The target is the 16S rRNA (guanine(966)-N(2))-methyltransferase RsmD, from Actinomycetota.

Target sequence: MFGALGDLTGTRVADLYAGSGAIGLEAASRGAVHVLLVESDAKAGRVIRDNIALLRAGDVARLAPSKVESVLLGGPVGGEPYDIVVADPPYPTAETEITAMLRGLVEHGWLAPDATVIVERSSRTPEPVWVKGITGERSRQYGETTLWYGRAS

Starting binder sequence: MARFSERTVRSFYQLAALIAERALEQGERGPVPVPVPSPDDDDDDVDFEYLTFENLDEEGFERLVAEIERREREFRRRWRRRR

This is the structural model for those sequences.
């Protein structure tokens, strides 16, 4: 996920559909100073908390045990925007839900200037419909998975 | 509806192996309960089991990683059959 982005020293990262937390915890290992892991499944959330503790990442990584929509509505943690936002939603997620998530990021102040937004989708799905405030820049295809890169204005 | 993709479930196993590796590198001495997905073929939910090992040395690490990898292989076989 983060190979092309390099060293993440000093960045704030949000992993909106965290699952295991692997993406966000990788960002922590690359020097991110704050990582938000959003996961609404209670069993997975407990595992994320345990993994954070076992990796000694508690000073950097934080679980939000809530749905993405609810987390975005509440605004960024500490009122500070994010430099990198990653979304790897379940494949059945409707395109309109993806666009609503992107709009929530803009409307509720989640994106720092020039923030990178990465949306992972099945390669069989179309490019996300970007919103005012985020410009689609490029994509990278890795087999049946495509990473879509957007840039905040 | 499916809660997690195969990729996501596999990432739980991959994190478990990473945690075991980090515990060995850090010289952990006490029991280290490592969460792994539970191999359950009756439900779309993913459950978790904690694999705990003591006396974390190279042999203990190798046994734990081998068990994690075995469970991942079993999960992948079950996933293919359910498709």
């Amino acid at each position: 996920m983060f190979g092309a982005l390099g060293d993440l020293t000093g960045t704030r990262v949000a992993d909106l559909y965290a699952g295991s937390g692997a993406i966000g915890l990788e960002a922590a290992s690359r020097g991110a100073v704050h990582v938000l892991l959003v996961e609404s499944d209670a069993k997975a959330g407990r595992v994320i908390r345990d993994n954070i503790a076992l990796l000694r990442a508690g000073d950097v990584a934080r679980l939000a045990p809530s749905k993405v929509e609810s987390v975005l509505l509440g605004g960024p943690v500490g009122g500070e925007p994010y430099d990198i936002v990653v979304a790897d939603p379940p494949y059945p997620t409707a395109e309109t839900e993806i666009t609503a998530m992107l709009r929530g990021l803009v409307e509720h102040g989640w994106l720092a200037p020039d923030a990178t937004v990465i949306v992972e989708r099945s390669s069989r799905t179309p490019e996300p419909v970007w919103v005012k405030g985020i410009t689609g820049e490029r994509s990278r295809q890795y087999g049946e998975t495509t990473l879509w890169y957007g840039r905040a204005s | 509806m499916a809660r997690f993709s195969e990729r996501t479930v596999r990432s739980f196993y991959q994190l478990a192996a990473l945690i075991a590796e980090r515990a060995l590198e850090q010289g952990e001495r006490g029991p280290v309960p490592v969460p792994v997905p539970s191999p359950d073929d009756d439900d779309d939910d993913v459950d978790f089991e904690y694999l705990t090992f003591e006396n974390l040395d190279e042999e203990g690490f190798e046994r734990l990683v081998a068990e994690i990898e075995r469970r991942e292989r079993e999960f992948r076989r079950r996933w293919r059959r359910r498709r």

Every structure and binding effect we discuss is computed rather than measured.

## Design 1: Q26R

The short version for Q26R: likely better binding, by prediction. Gln26, in the binder's first helix, hydrogen-bonds to the target's Arg56. Arginine still lies against that residue, but hydrogen-bonds to the backbone of the target's Leu54 instead. We might worry about neighbouring positive charges, yet the new bond seems to outweigh them. This design becomes the incumbent, our best so far.

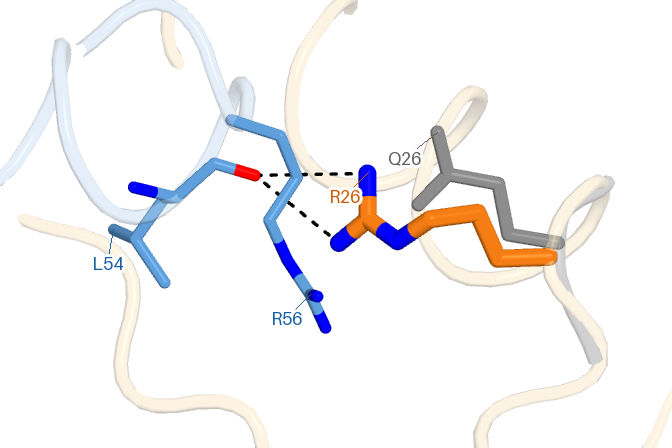
Q26R beside the target's Leu54 and Arg56, with the old side chain gray, the new one orange and target residues blue. Throughout, dashed lines are the polar contacts of just the one model drawn; the description keeps to bonds found in a majority of the models.

## Design 2: I19R

Outcome of I19R: a greatly destabilized complex in the model. Ile19, on the same binder helix, nestles against the target's Asn51, Leu54 and Leu55. Arginine keeps only Leu54, and among other shifts, the binder's Glu28 loses its salt bridge to the target's Arg56. A long, charged side chain probably suits this greasy patch poorly. We keep isoleucine.

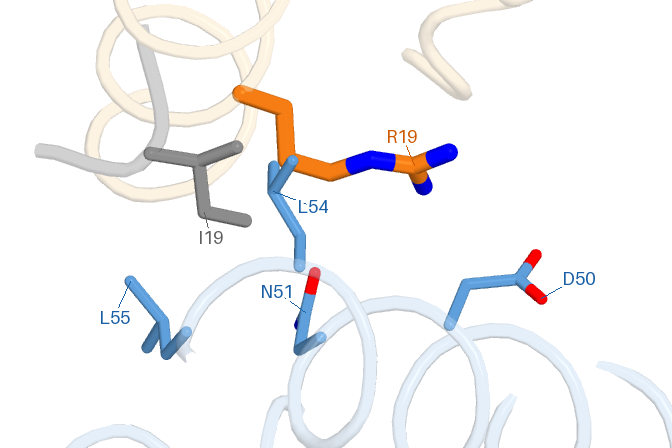
I19R with the target's Asp50, Asn51, Leu54 and Leu55.

## Design 3: F48M

The binder bearing F48M is predicted to engage the target far less tightly than the incumbent does. Phe48, on the binder's second strand, covers the target's Lys43 and Val47. Methionine reaches only Val47, and the binder's Phe4 also slips off the target's Glu39 and Ala44. A flexible chain, though hydrophobic, seems a poor substitute for a broad ring. Phenylalanine stays.

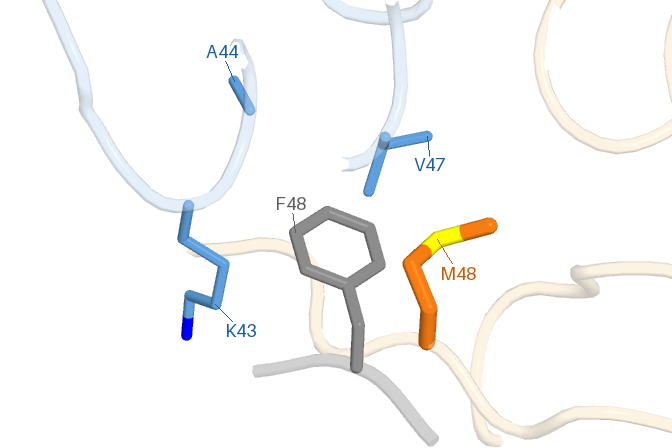
F48M with the target's Lys43, Ala44 and Val47.

## Design 4: P35N

The short version for P35N: we expect worse binding. Pro35, on the binder's first strand, rests against the target's Val47. Asparagine keeps that contact and adds a hydrogen bond to the target's Asp50, but the binder's Tyr50 stops leaning on that aspartate. The new bond may not repay the loss of proline's rigid ring, and we drop the replacement.

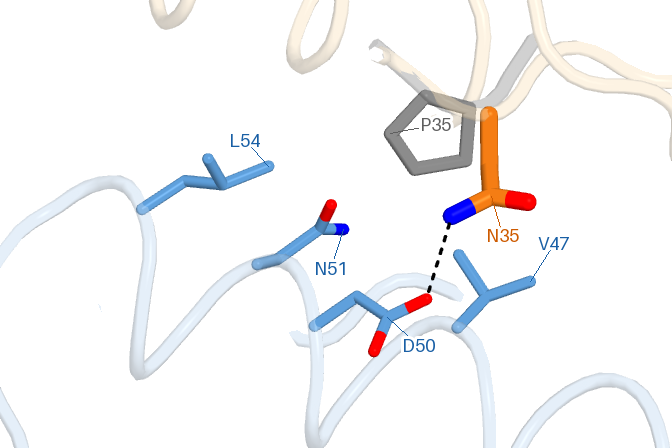
P35N with the target's Val47, Asp50, Asn51 and Leu54.

## Design 5: R26Q and E28F

Outcome of R26Q with E28F: a predicted complex that is much less stable. Binder position 26 loses its bond to the target's Leu54 backbone, the binder's loop residue Glu28 gives up its salt bridge to the target's Arg56, and both new side chains only graze Arg56. Our earlier comparison suggests that returning to glutamine costs something, but we cannot isolate the share of E28F. Neither is kept.

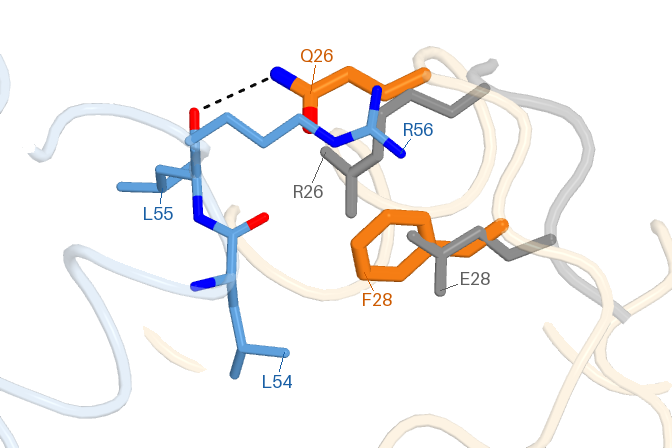
R26Q and E28F with the target's Leu54, Leu55 and Arg56.

## Design 6: L15A

With L15A, the modelled binder holds the target far less tightly than the incumbent does. Leu15, in the binder's first helix, fits among the target's Ser20, Ala22, Leu25 and Asn51. Alanine loses Leu25 and hardly reaches the rest. Its methyl group presumably leaves a hollow, so leucine remains.

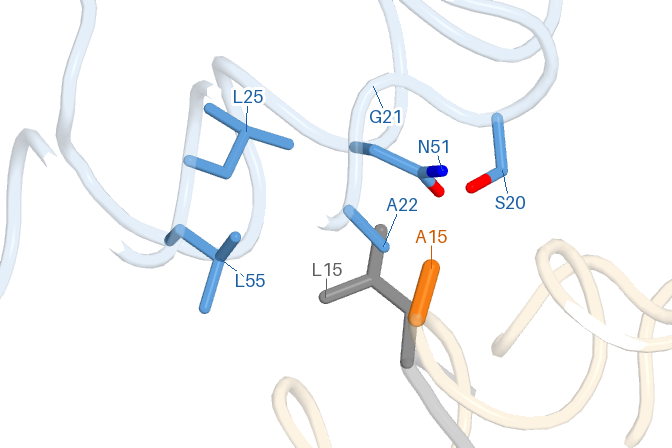
L15A with the target's Ser20, Ala22, Leu25 and Asn51.

## Design 7: I19V

The short version for I19V: better predicted binding. Valine sits against the same target residues as isoleucine, namely Asn51, Leu54 and Leu55, so the contacts don't explain the gain. Perhaps a smaller hydrophobic group settles in more comfortably. This is our new incumbent.

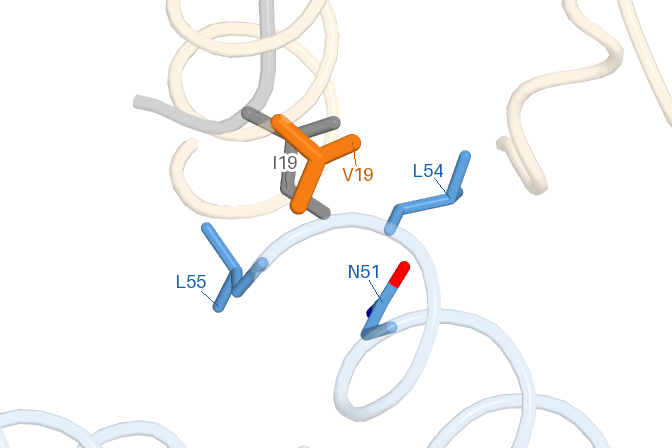
I19V with the target's Asn51, Leu54 and Leu55.

## Design 8: F12K

Outcome of F12K: a severe computed loss of stability in the complex. Phe12, in the binder's first helix, lies across the target's Gly19, Ser20, Ala44 and Val47. The lysine variant cannot be placed reliably, so we have no new contacts to read. Putting a charge on this small-residue, largely nonpolar surface is plausibly costly. The incumbent stands.

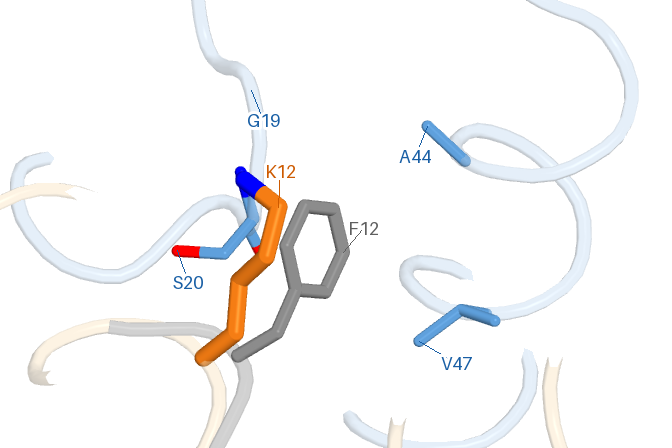
F12K, laid onto the earlier design's pose, with the target's Gly19, Ser20, Ala44 and Val47.

## Design 9: P35M

The binder bearing P35M is expected to grip the target far more weakly than the incumbent does. Proline meets the target's Val47, whereas with methionine no trustworthy arrangement of the complex emerges. Since both a polar and a hydrophobic replacement lose here, proline's compact shape or backbone restraint may be what matters. We retain it.

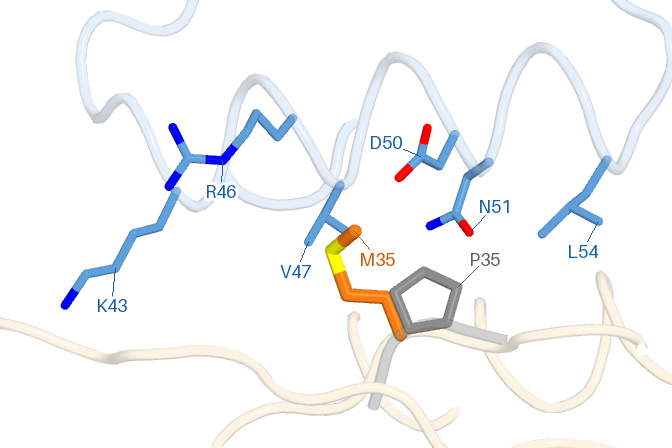
P35M, laid onto the earlier design's pose, with the target's Arg46, Val47, Asp50 and Asn51.

## Design 10: L15M

The short version for L15M: likely no change in predicted binding. In this incumbent, the binder's Leu15 touches the target's Ser20 and Leu25, while methionine shifts to Ala22 and Asn51. The binder's Thr8 also leaves the target's Gly19. Unlike alanine, methionine apparently has enough bulk to fill the site. With nothing gained, leucine stays.

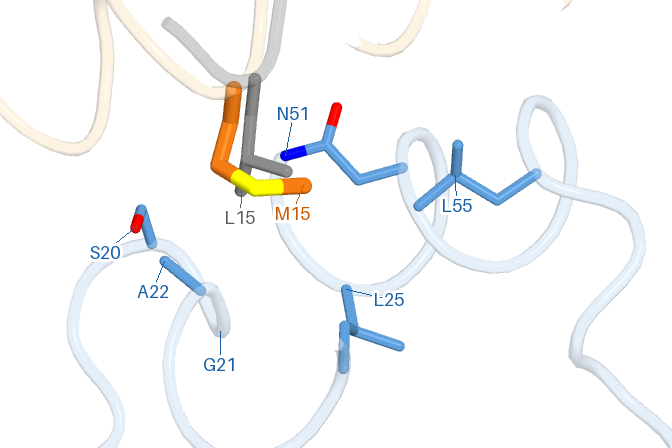
L15M with the target's Ser20, Ala22, Leu25 and Asn51.

## Design 11: F48S

Outcome of F48S: the modelled complex is strongly destabilized. We remove the binder ring that covers the target's Lys43 and Val47, and the variant's position becomes uncertain. Taken with methionine, small, polar serine suggests that this spot needs a wide hydrophobic face. Phe48 is retained.

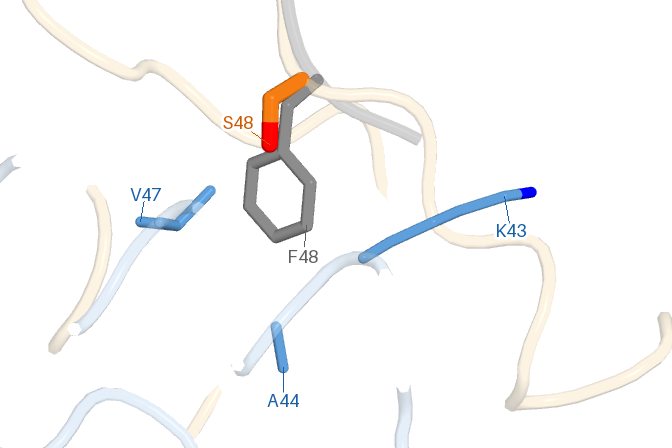
F48S, laid onto the earlier design's pose, with the target's Lys43, Ala44 and Val47.

## Design 12: D45T

The binder carrying D45T is predicted to engage the target less tightly than the incumbent does. Asp45, in a binder loop, sits near the target's like-charged Asp41, and threonine makes no lasting target contact. Relieving repulsion ought to help, so charge doesn't explain this. The binder's Pro33 displaces Pro35 as a partner of the target's Val47, hinting at a wider rearrangement. We keep aspartate.

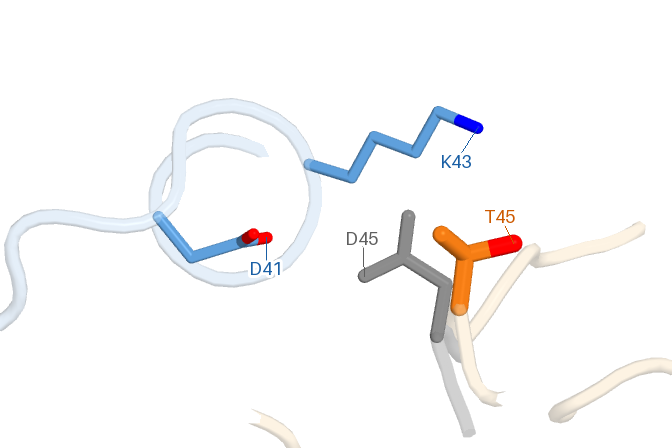
D45T with the target's Asp41 and Lys43.

## Design 13: R22Y

The short version for R22Y: likely worse binding, according to the model. Arg22, in the binder's first helix, leans on the target's Leu55, and tyrosine touches both Leu54 and Leu55. The added contact brings no benefit, and the contacts alone don't tell us why. Arginine stays.

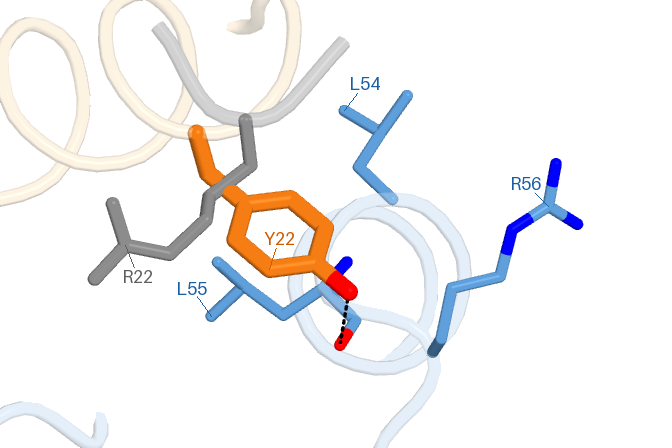
R22Y with the target's Leu54, Leu55 and Arg56.

## Design 14: A2P and V32L

Outcome of A2P with V32L: a more stable predicted complex. Position 2, in the binder's opening loop, has no persistent target contact either way. On the binder's first strand, Val32 only brushes the target's Leu54, while the longer leucine settles against it. That packing is a plausible cause, but proline could also stiffen the loop, and neither is tested alone. Both enter the incumbent.

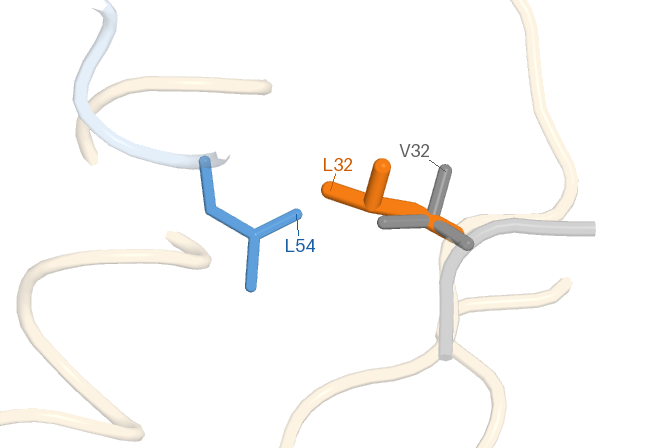
V32L with the target's Leu54.

## Design 15: R3D

With R3D, we expect the binder to hold the target less tightly than the incumbent does. Arg3, in the binder's opening loop, forms a salt bridge with the target's Asp41. Aspartate loses it and just skims the target's Pro90, while the binder's Phe4 leaves the target's Gly19. Reversing the charge beside an acidic residue probably accounts for the loss. We keep arginine.

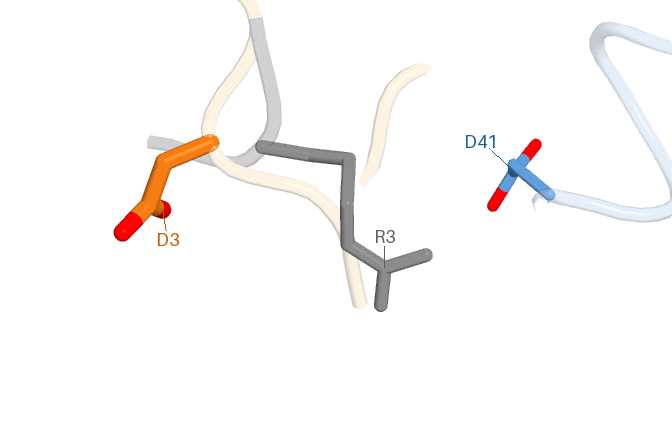
R3D with the target's Asp41.

## Design 16: E25R

The short version for E25R: essentially unchanged predicted binding. Neither side chain at this position in the binder's first helix makes sustained contact with the target, which probably explains why this charge reversal is tolerated. The binder's Phe4 loses touch with the target's Gly19 at no evident cost. The incumbent stands.

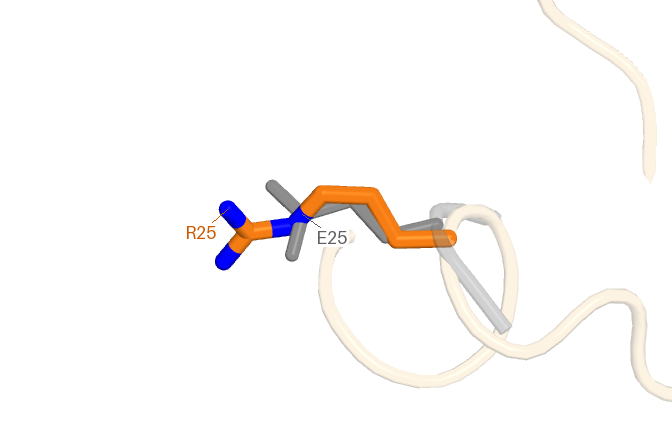
E25R, with no target residue close enough to be drawn.

## What the target wants

Our best design is design 14, carrying A2P, I19V, Q26R and V32L. It is predicted to bind far better than the starting binder, with a confidently modelled interface.

Final binder sequence: MPRFSERTVRSFYQLAALVAERALERGERGPLPVPVPSPDDDDDDVDFEYLTFENLDEEGFERLVAEIERREREFRRRWRRRR

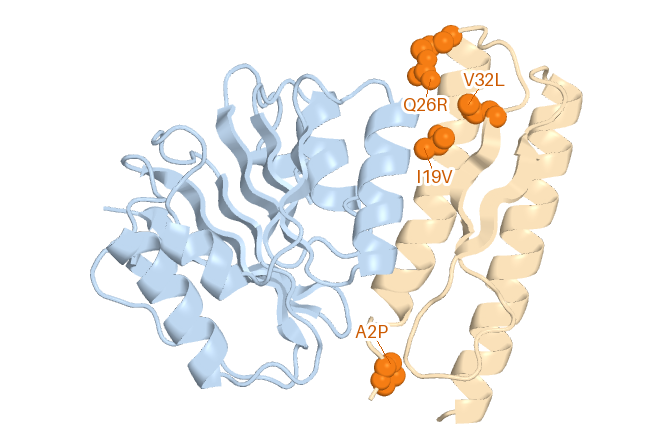
The whole final complex, with the target pale blue, the binder pale orange and side chains that differ from the start as orange spheres.

The predictions favor a well-fitted hydrophobic core. On the binder's helix, that means Phe12 over the target's Gly19, Ser20, Ala44 and Val47, leucine or methionine at position 15, and compact Val19 against the target's Leu54 and Leu55. On the binder's strands, it means Pro35 and aromatic Phe48 at the target's Val47. Leu32 adds packing against the target's Leu54, though its benefit is seen only alongside Pro2.

Around that core, they favor specific polar partners: the binder's Arg3 for the target's Asp41, Arg26 for the target's Leu54 backbone and, less certainly, Glu28 for the target's Arg56. The binder's Arg7 also bridges to the target's Asp88 and Glu120, but is never varied.

They argue against positive charges at binder positions 12 and 19, a negative one at 3, shrinking 15 to alanine, and giving up the rings at 35 and 48. They also prefer the binder's Arg22 to tyrosine and Asp45 to threonine, so an extra contact or the removal of a like-charge pairing is not enough to expect tighter binding.